# Designing a nanobody against HypA

The target is the hydrogenase maturation factor HypA from Azospirillum.

Target sequence: MHELSLCERLLDLLQEESRRHAFRRVTRIRLAVGQFACVDPDALRFAFDVVRRDTLADGAAVDIVQPPGLVWCDDCACEREVPSRLACCPTCGGQRLSPRGGDDLTLVELEVV

Starting nanobody, numbered sequentially along the chain: QVQLQESGGGLVQPGGSLRLSCAASGRDFSAIAMGWFRQAPGKGREFVASILLSNDSTDYTDSVKGRFTISRDNAKNTMYLQMNNLKPEDTATYYCARIPYRLSGEGAGPVYHWGQGTQVTVSS

In silico complex, binder last:
Amino acid sequence: MHELSLCERLLDLLQEESRRHAFRRVTRIRLAVGQFACVDPDALRFAFDVVRRDTLADGAAVDIVQPPGLVWCDDCACEREVPSRLACCPTCGGQRLSPRGGDDLTLVELEVV
Amino acid sequence: QVQLQESGGGLVQPGGSLRLSCAASGRDFSAIAMGWFRQAPGKGREFVASILLSNDSTDYTDSVKGRFTISRDNAKNTMYLQMNNLKPEDTATYYCARIPYRLSGEGAGPVYHWGQGTQVTVSS
């Protein structure tokens, strides 16, 4: 379960941060799940709801944003942002696109008390 | 929408000092990592300094080590960059940013939100 492992890594990070910065609870978490990350945000949220029960992150608001995919367009010879893996180049309509980014899962923001 | 506001830039002579501030509205300063970047005219943005909330670790690009100090004040939701012994090569627009922590790999994630920037000019 890839999503479960990511959620366990997130929880481990939060617990380490709590020890170092003397906070006791997490009130808000913002995650970025890139359009190319091969991770379903709803599945990730569900897995995290299971893993976080009775932890410092239980009850925290979880916001998930999905940054666009980044591709290299051979016809334009530059990088483009695309909304999905199925898109054509938004400028020229070409289909010769190579992935360059937008496949990250990141912790963007954390609020604590 | 989180807003980052840089301030403290200006015109100084070589060898001078400035302190930049980055204030975050909406209390986003509780982000895992924050950093400063700069962009000289006609060039791309480059990393200058970062600070991690996890252990207060700092990191600096080589050209500013020993001259610049990044710090934060959580009570004021503000990050600072103290710049000493400024050189003409430090002339740039300075931006603050939240630095995402990558969960699906190692290293810093891509920056999604930039401040508006503050100009630093170092000239004789």
């Amino acid at each position: 379960m890839h999503e479960l492992s990511l959620c366990e890594r997130l929880l481990d990070l939060l617990q380490e941060e709590s020890r170092r910065h003397a906070f006791r609870r997490v009130t808000r978490i913002r995650l970025a799940v890139g359009q190319f990350a091969c991770v379903d945000p709803d599945a990730l949220r569900f897995a995290f709801d299971v893993v976080r029960r009775d932890t410092l992150a239980d009850g925290a608001a979880v916001d998930i944003v999905q940054p666009p995919g980044l591709v290299w367009c051979d016809d334009c010879a530059c990088e483009r942002e695309v909304p999905s893996r199925l898109a054509c180049c938004p400028t020229c309509g070409g289909q010769r696109l190579s992935p360059r980014g937008g496949d990250d899962l990141t912790l963007v923001e954390l609020e604590v008390v | 929408q989180v807003q980052l506001q840089e301030s403290g830039g200006g015109l100084v002579q070589p060898g001078g000092s400035l302190r930049l501030s980055c204030a975050a509205s909406g209390r986003d300063f509780s982000a895992i990592a924050m950093g400063w970047f700069r962009q000289a005219p006609g060039k791309g943005r480059e990393f200058v300094a970062s600070i991690l909330l996890s252990n207060d670790s700092t990191d600096y690009t080589d050209s500013v080590k020993g001259r610049f100090t990044i710090s934060r004040d959580n009570a004021k939701n503000t990050m600072y960059l103290q710049m000493n012994n400024l050189k003409p090569e430090d002339t740039a627009t300075y931006y603050c940013a939240r630095i995402p922590y990558r969960l699906s790999g190692e290293g810093a994630g891509p920056v999604y939100h930039w401040g508006q920037g503050t100009q630093v000019t170092v000239s004789s």

All structures and outcomes below are computed predictions, and none has been checked by experiment.

## Round 1: F29L and G105D

In the starting nanobody, Phe29 of CDR1 has no lasting contact with HypA, while the backbone of Gly105 in CDR3 hydrogen-bonds to target Arg9. Together the substitutions are predicted to stabilize the complex, and both are carried forward.

The nanobody shifts, and its Asp105 hydrogen-bonds to target His2. CDR2 gains contacts with target His21 and Val112, although CDR3 gives up bonds to Arg9. Since Leu29 stays out of contact, the aspartate seems the likelier contributor, but the two effects cannot be separated.

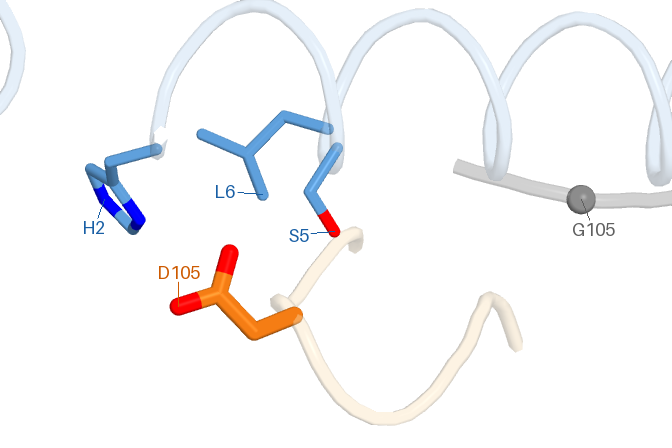
G105D near target His2, Ser5 and Leu6 (blue), with the old residue (gray) overlaid on the pose of the new one (orange). Here and below, any dashes link polar atoms that lie close in one sampled model; some don't hold up in repeat predictions, and the text doesn't count them.

## Round 2: L52P and S57D

In CDR2, Leu52 rests against target His21 and Phe23, and Ser57 hydrogen-bonds to that same histidine. Relative to the best design so far, this pair is predicted to destabilize the complex greatly, so it is dropped.

Neither new residue keeps a stable contact, and as the pose moves, CDR1 loses its backbone bond to target Val108. Proline may distort the loop, while aspartate may be costly to bury.

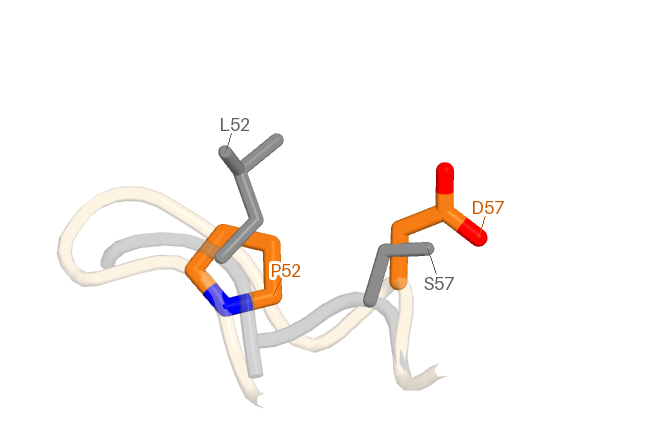
L52P and S57D, with the old binder overlaid on the new pose and no target residue near enough to draw.

## Round 3: S50A and D105S

Ser50 in CDR2 makes no consistent target contact; Asp105 in CDR3 bonds to target His2. Strong destabilization is predicted, and neither substitution is kept.

Ser105 only grazes target Leu6 and Arg9, and binder Ser54 loses its bond to target Val112. Serine may be a poor replacement for a carboxylate beside His2, though S50A could also matter.

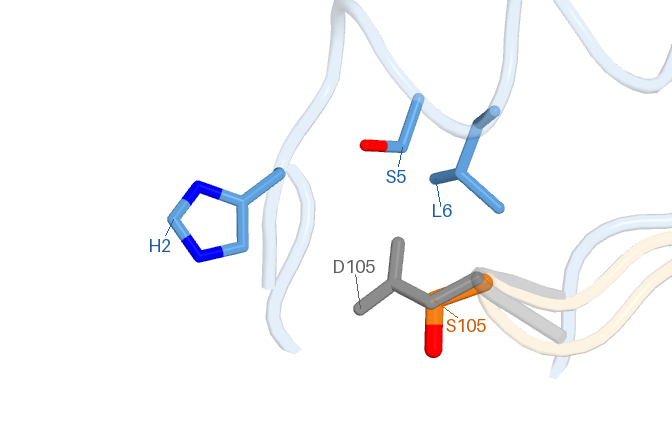
D105S beside target His2, Ser5 and Leu6.

## Round 4: S30W and Y101E

Ser30 in CDR1 touches target Val108. Tyr101 in CDR3 lies against target Leu13, hydrogen-bonds to Glu17 and pairs its backbone with Leu107. The substitutions are predicted to destabilize the complex severely and are discarded.

Trp30 reaches target His21, Leu110 and Val112, but the nanobody moves and loses its backbone bond to Val108. Glu101 retains only the backbone pairing. Plausibly, the bulky indole displaces CDR1 while the glutamate is repelled by target Glu17.

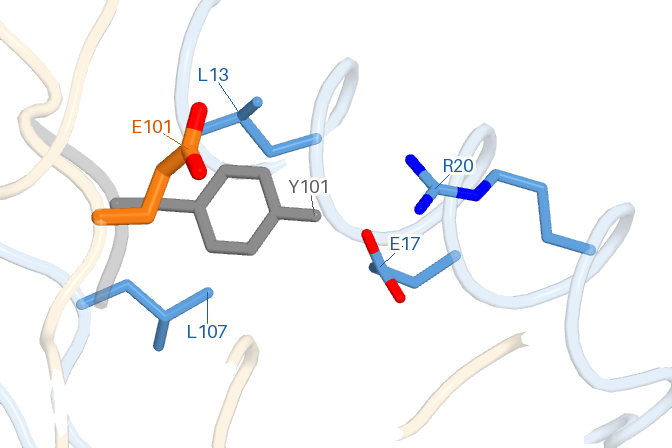
Y101E among target Leu13, Glu17, Arg20 and Leu107.

## Round 5: A31S and I32M

Within CDR1, Ala31 pairs its backbone with target Val108, and Ile32 lies along the strand from Leu107 to Leu110. The prediction is a much less stable complex, so both original residues stay.

Ser31 preserves the pairing, while Met32 adds a backbone bond to target Val108 and reaches Glu17. These contacts do not explain the loss, though flexible methionine may fit less snugly than a branched side chain.

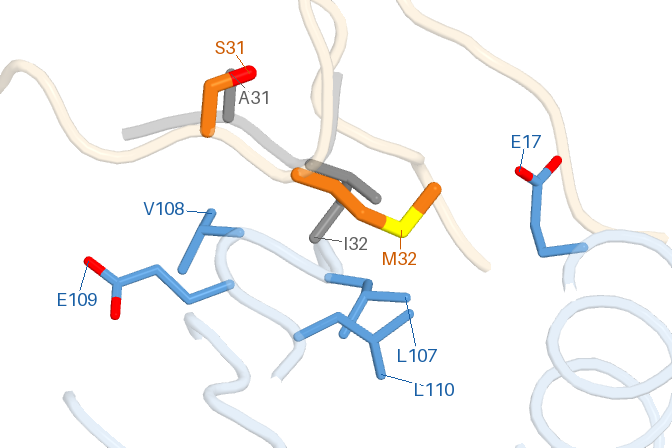
A31S and I32M with target Glu17 and Leu107 through Leu110.

## Round 6: S57N and S104I

Ser57 in CDR2 bonds to target His21, and Ser104 in CDR3 brushes target Leu6 and Arg9. This combination is predicted to destabilize the complex and is set aside.

Asn57 bonds to the backbone of target His21 and Ala22, and Ile104 meets target Asp104 and Leu105, while binder Ala108 leaves target Leu13. The contacts offer no clear cause, a reminder that new interactions need not add stability.

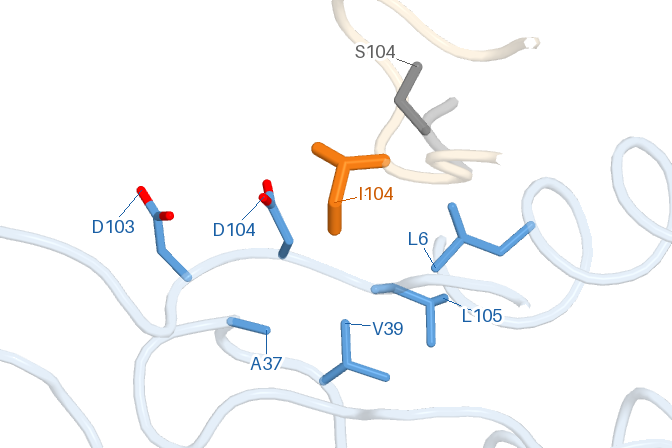
S104I near target Leu6, Asp104 and Leu105.

## Round 7: S30K and S54P

Ser30 of CDR1 sits against target Val108, and Ser54 of CDR2 hydrogen-bonds to the backbone of target Val112. A large predicted destabilization rules this pair out.

Lys30 now touches target Val112, while Pro54 lies by the helix residues Leu13 and Arg20. This change of partners suggests that the loops no longer sit as before along the strand, perhaps because proline restricts CDR2.

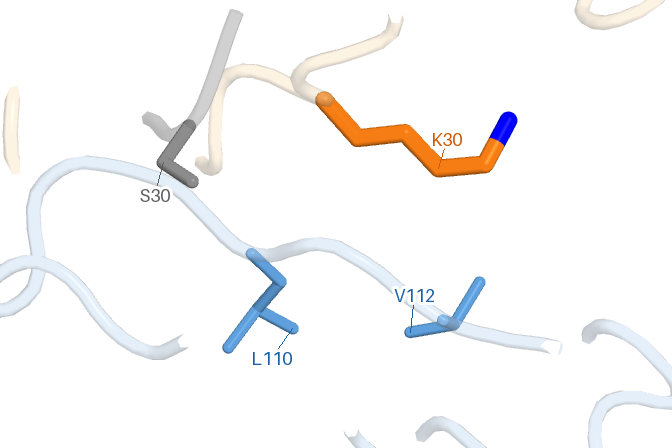
S30K near target Leu110 and Val112, with the old binder overlaid on the new pose.

## Round 8: R102L and D105V

In CDR3, Arg102 forms a salt bridge with target Asp104, and Asp105 bonds to target His2. Replacing both is predicted to destabilize the complex sharply, and the variant is dropped.

No reliable bound arrangement emerges, so new contacts cannot be read. Neither hydrocarbon side chain could reproduce the polar interaction it replaces, which is a likely cause.

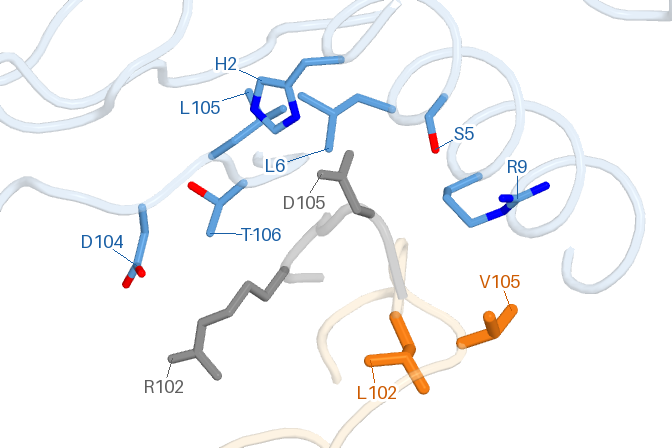
R102L and D105V, overlaid on the earlier pose near target His2, Arg9 and Asp104.

## Round 9: R102L and S104K

Arg102, the CDR3 partner of target Asp104, now changes alongside Ser104, which lightly touches target Leu6 and Arg9. The complex is predicted to be strongly destabilized, and neither change survives.

CDR3 slides along the target strand, with Leu102 pairing with the backbone of Val108 and Leu110, and Lys104 touching Glu111. Binder Ala31 loses its own pairing there. The salt bridge may help hold the loops in register, although R102L is never tested alone.

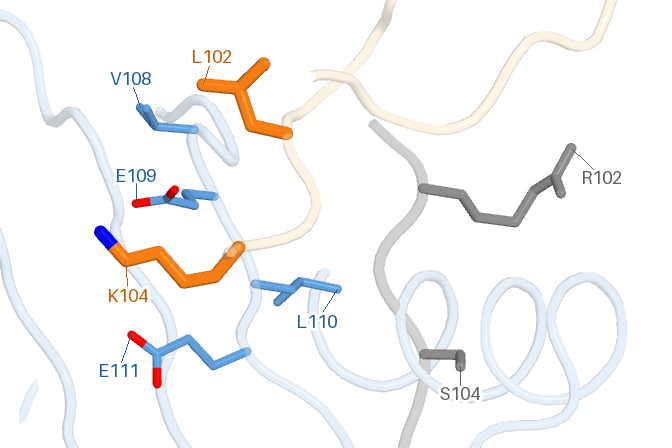
R102L and S104K beside target Val108 through Glu111, with the old binder overlaid on the new pose.

## Round 10: R27Y and G107W

Arg27 in CDR1 makes a salt bridge with target Glu81, and Gly107 in CDR3 just reaches target Arg9. These substitutions are predicted to destabilize the complex greatly and are not retained.

The variant's placement is uncertain. Losing the charge pair could be responsible, as could forcing tryptophan into a position that had no side chain.

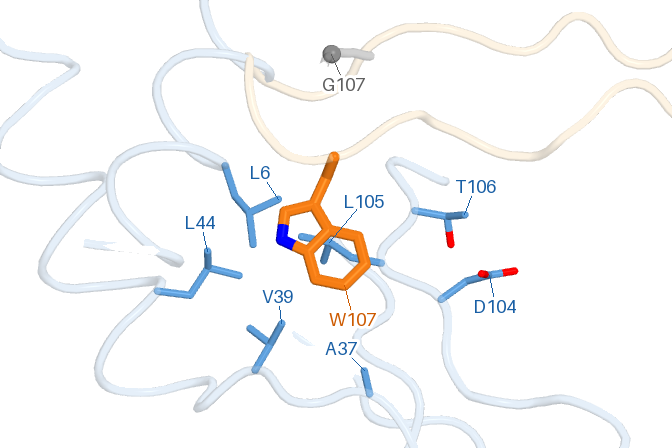
G107W, overlaid on the earlier pose near target Leu6, Val39 and Leu105.

## Round 11: R27W and Y101D

Arg27 of CDR1 pairs with target Glu81, while Tyr101 of CDR3 contacts target Leu13, Glu17 and Leu107. Predicted stability falls steeply, and the pair is rejected.

There is no dependable pose to inspect. Like glutamate earlier, aspartate would remove the ring covering target Leu13 and bring negative charge near Glu17, while tryptophan cannot sustain the salt bridge.

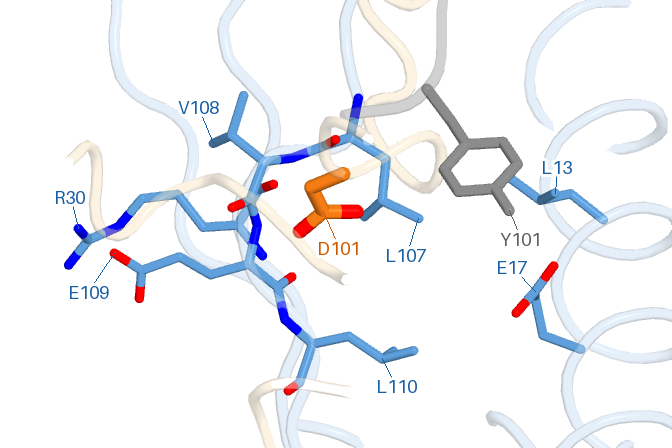
Y101D, overlaid on the earlier pose near target Leu13, Glu17 and Leu107.

## Round 12: D59Y and D105H

Asp59 in CDR2 skims target Arg20 and His21, and Asp105 in CDR3 bonds to target His2. The changes are predicted to destabilize the complex, so both aspartates remain.

Tyr59 leans on target Arg20, and His105 trades the His2 interaction for a backbone bond to Arg9. Acidic groups may suit these arginine- and histidine-bearing patches better than rings do.

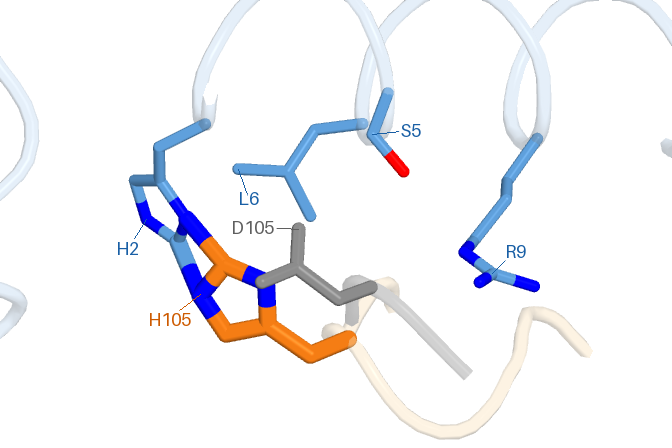
D105H with target His2, Ser5, Leu6 and Arg9.

## Round 13: S50T and L103N

Ser50 in CDR2 has no regular target partner. Leu103 in CDR3 nestles against target Leu10 and Leu105, pairing with the latter's backbone. The pair is predicted to be highly destabilizing and is left behind.

The nanobody cannot be placed with confidence. Asparagine is close to leucine in size, but its amide would probably be unsatisfied between hydrophobic residues; S50T may contribute too.

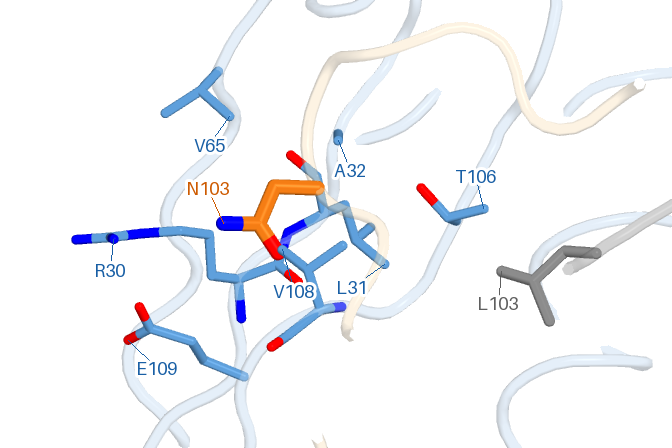
L103N, overlaid on the earlier pose near target Arg30, Thr106 and Val108.

## Round 14: I32W and L52S

Ile32 in CDR1 covers target Leu107 through Leu110, and Leu52 in CDR2 contacts target His21 and Phe23. With a major destabilization predicted, the best design so far is unchanged.

No trustworthy pose is found. Tryptophan may crowd the strand, while serine would leave the neighboring hydrophobic surface uncovered.

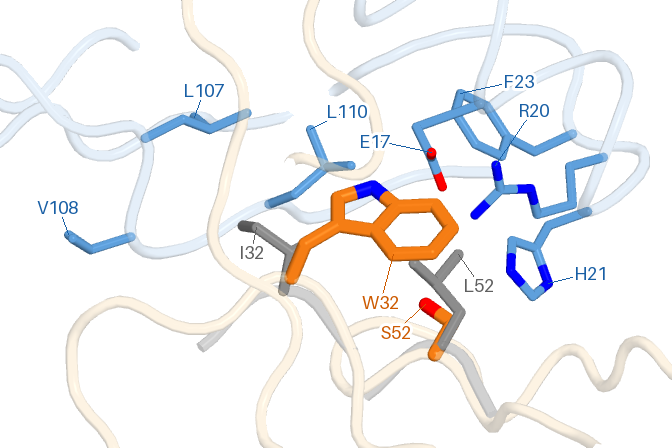
I32W and L52S, overlaid on the earlier pose near target His21, Phe23, Leu107 and Leu110.

## Round 15: S54E and D105Y

Ser54 in CDR2 bonds to the backbone of target Val112, and Asp105 in CDR3 to target His2. This round is predicted to destabilize the complex heavily, and nothing is kept.

The binding geometry is unresolved. Glutamate would bring charge to a largely nonpolar spot, and tyrosine removes the carboxylate beside His2; either could account for the result.

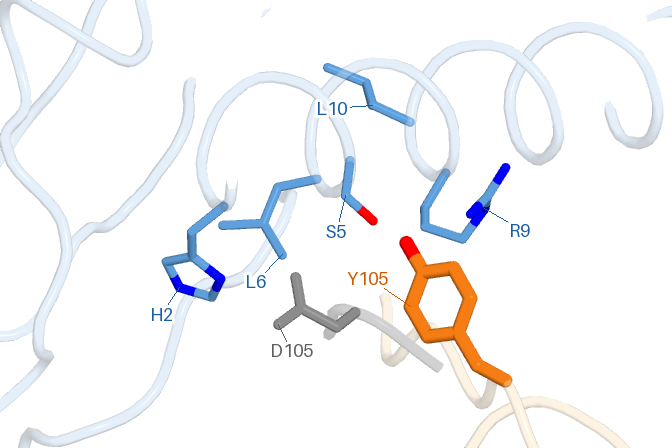
D105Y, overlaid on the earlier pose near target His2, Ser5 and Arg9.

## Round 16: Y101E and S104Y

Both positions lie in CDR3, where Tyr101 spans target Leu13, Glu17 and Leu107, and Ser104 makes glancing contact with Leu6 and Arg9. A far less stable complex is predicted, and the variant is discarded.

Its contacts are too uncertain to describe. Every variant with an acid at binder position 101 has fared badly, with different accompanying substitutions, which suggests that the tyrosine matters.

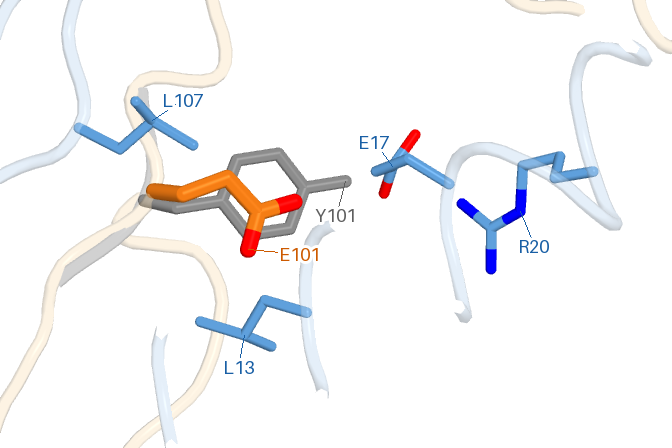
Y101E with target Leu13, Glu17, Arg20 and Leu107.

## Round 17: I32V and L52F

Ile32 of CDR1 lies along target Leu107 through Leu110, and Leu52 of CDR2 meets target His21 and Phe23. The substitutions are predicted to stabilize the complex, and both join the best design so far.

Val32 still touches target Leu107 and Leu110. Phe52 keeps the leucine's partners and extends to Leu110 and Val112, while binder Asn55 gains a bond to the His21 backbone. The larger ring probably fills the space between helix and strand, and the smaller valine may make room for it.

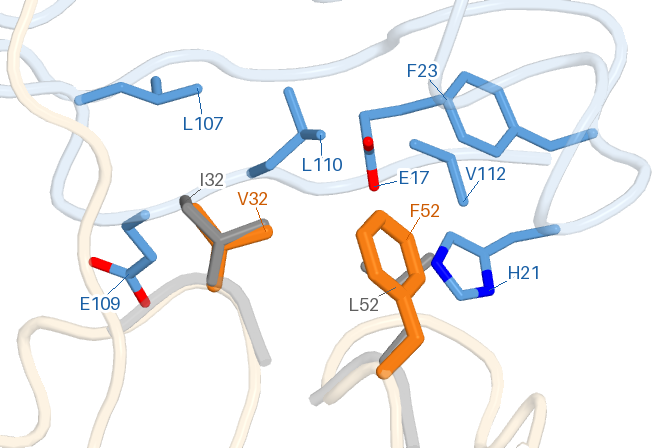
I32V and L52F among target His21, Phe23, Leu107, Leu110 and Val112.

## Round 18: V32A and S54T

Val32 in CDR1 contacts target Leu107 and Leu110, while Ser54 in CDR2 bonds to the backbone of target Val112. Here the prediction is strong destabilization, so neither change is adopted.

Ala32 scarcely reaches target Val108, and binder Pro100 loses contact with Thr106. Thr54 bonds to the backbone of target Leu110 and also touches Glu111 and Val112. Alanine is probably too short to cover the strand, though threonine may also fit awkwardly.

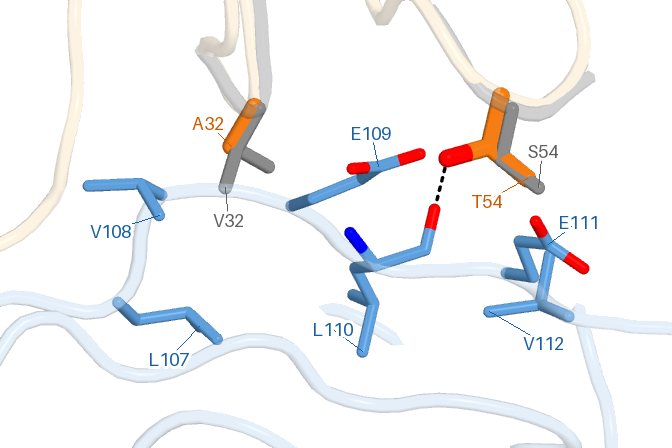
V32A and S54T along target Leu107 through Val112.

## Round 19: S54A and P100T

Ser54 in CDR2 hydrogen-bonds to the backbone of target Val112, and Pro100 in CDR3 rests on target Thr106 and Val108. This pair is predicted to stabilize the complex and is carried forward.

Ala54 settles against target Leu110 and Val112, and Thr100 keeps the contact with Val108, which binder Val32 now also reaches. Binder Tyr101 loses its contacts with Glu17. A methyl group may suit the nonpolar patch better than a hydroxyl, and removing proline may relax CDR3, but neither effect is isolated.

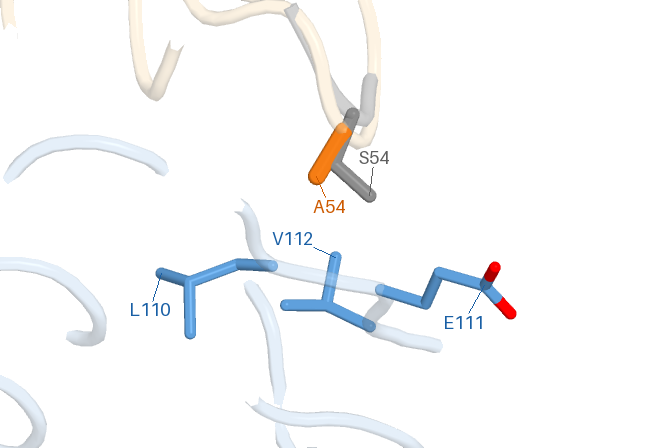
S54A beside target Leu110, Glu111 and Val112.

## What HypA wants from a binder

The best design overall carries F29L, I32V, L52F, S54A, P100T and G105D. It is predicted to form a much more stable complex than the starting nanobody, with a confidently modelled interface.

Final sequence: QVQLQESGGGLVQPGGSLRLSCAASGRDLSAVAMGWFRQAPGKGREFVASIFLANDSTDYTDSVKGRFTISRDNAKNTMYLQMNNLKPEDTATYYCARITYRLSDEGAGPVYHWGQGTQVTVSS

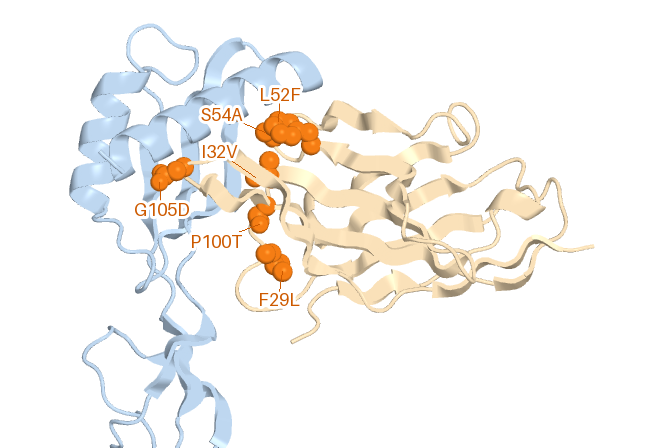
The final complex, with HypA pale blue, the nanobody pale orange and side chains that differ from the start as orange spheres.

The predictions favor backbone pairing with the target's strand: binder Ala31, Tyr101 and Leu103 bond to target Val108, Leu107 and Leu105, respectively. Around these bonds they favor well-sized hydrophobic side chains. On the binder, that means a compact branched residue at 32, phenylalanine at 52, a small residue such as alanine at 54, tyrosine at 101 over target Leu13, and leucine at 103 against target Leu10.

Polar contacts complete the modelled interface. Binder Arg102 and Asp59 form salt bridges with target Asp104 and Arg20, respectively. Binder Asp105 bonds to target His2 and Ser5, and binder Asn55 and Ser57 engage target His21.

The predictions disfavor acids at binder position 101, proline at 52 or 54, a polar residue at 103, bulky residues at 30 or 104, an oversized or tiny one at 32, and loss of the charges at 27, 102 or 105. Because the substitutions always come in pairs, each single-position preference remains an inference.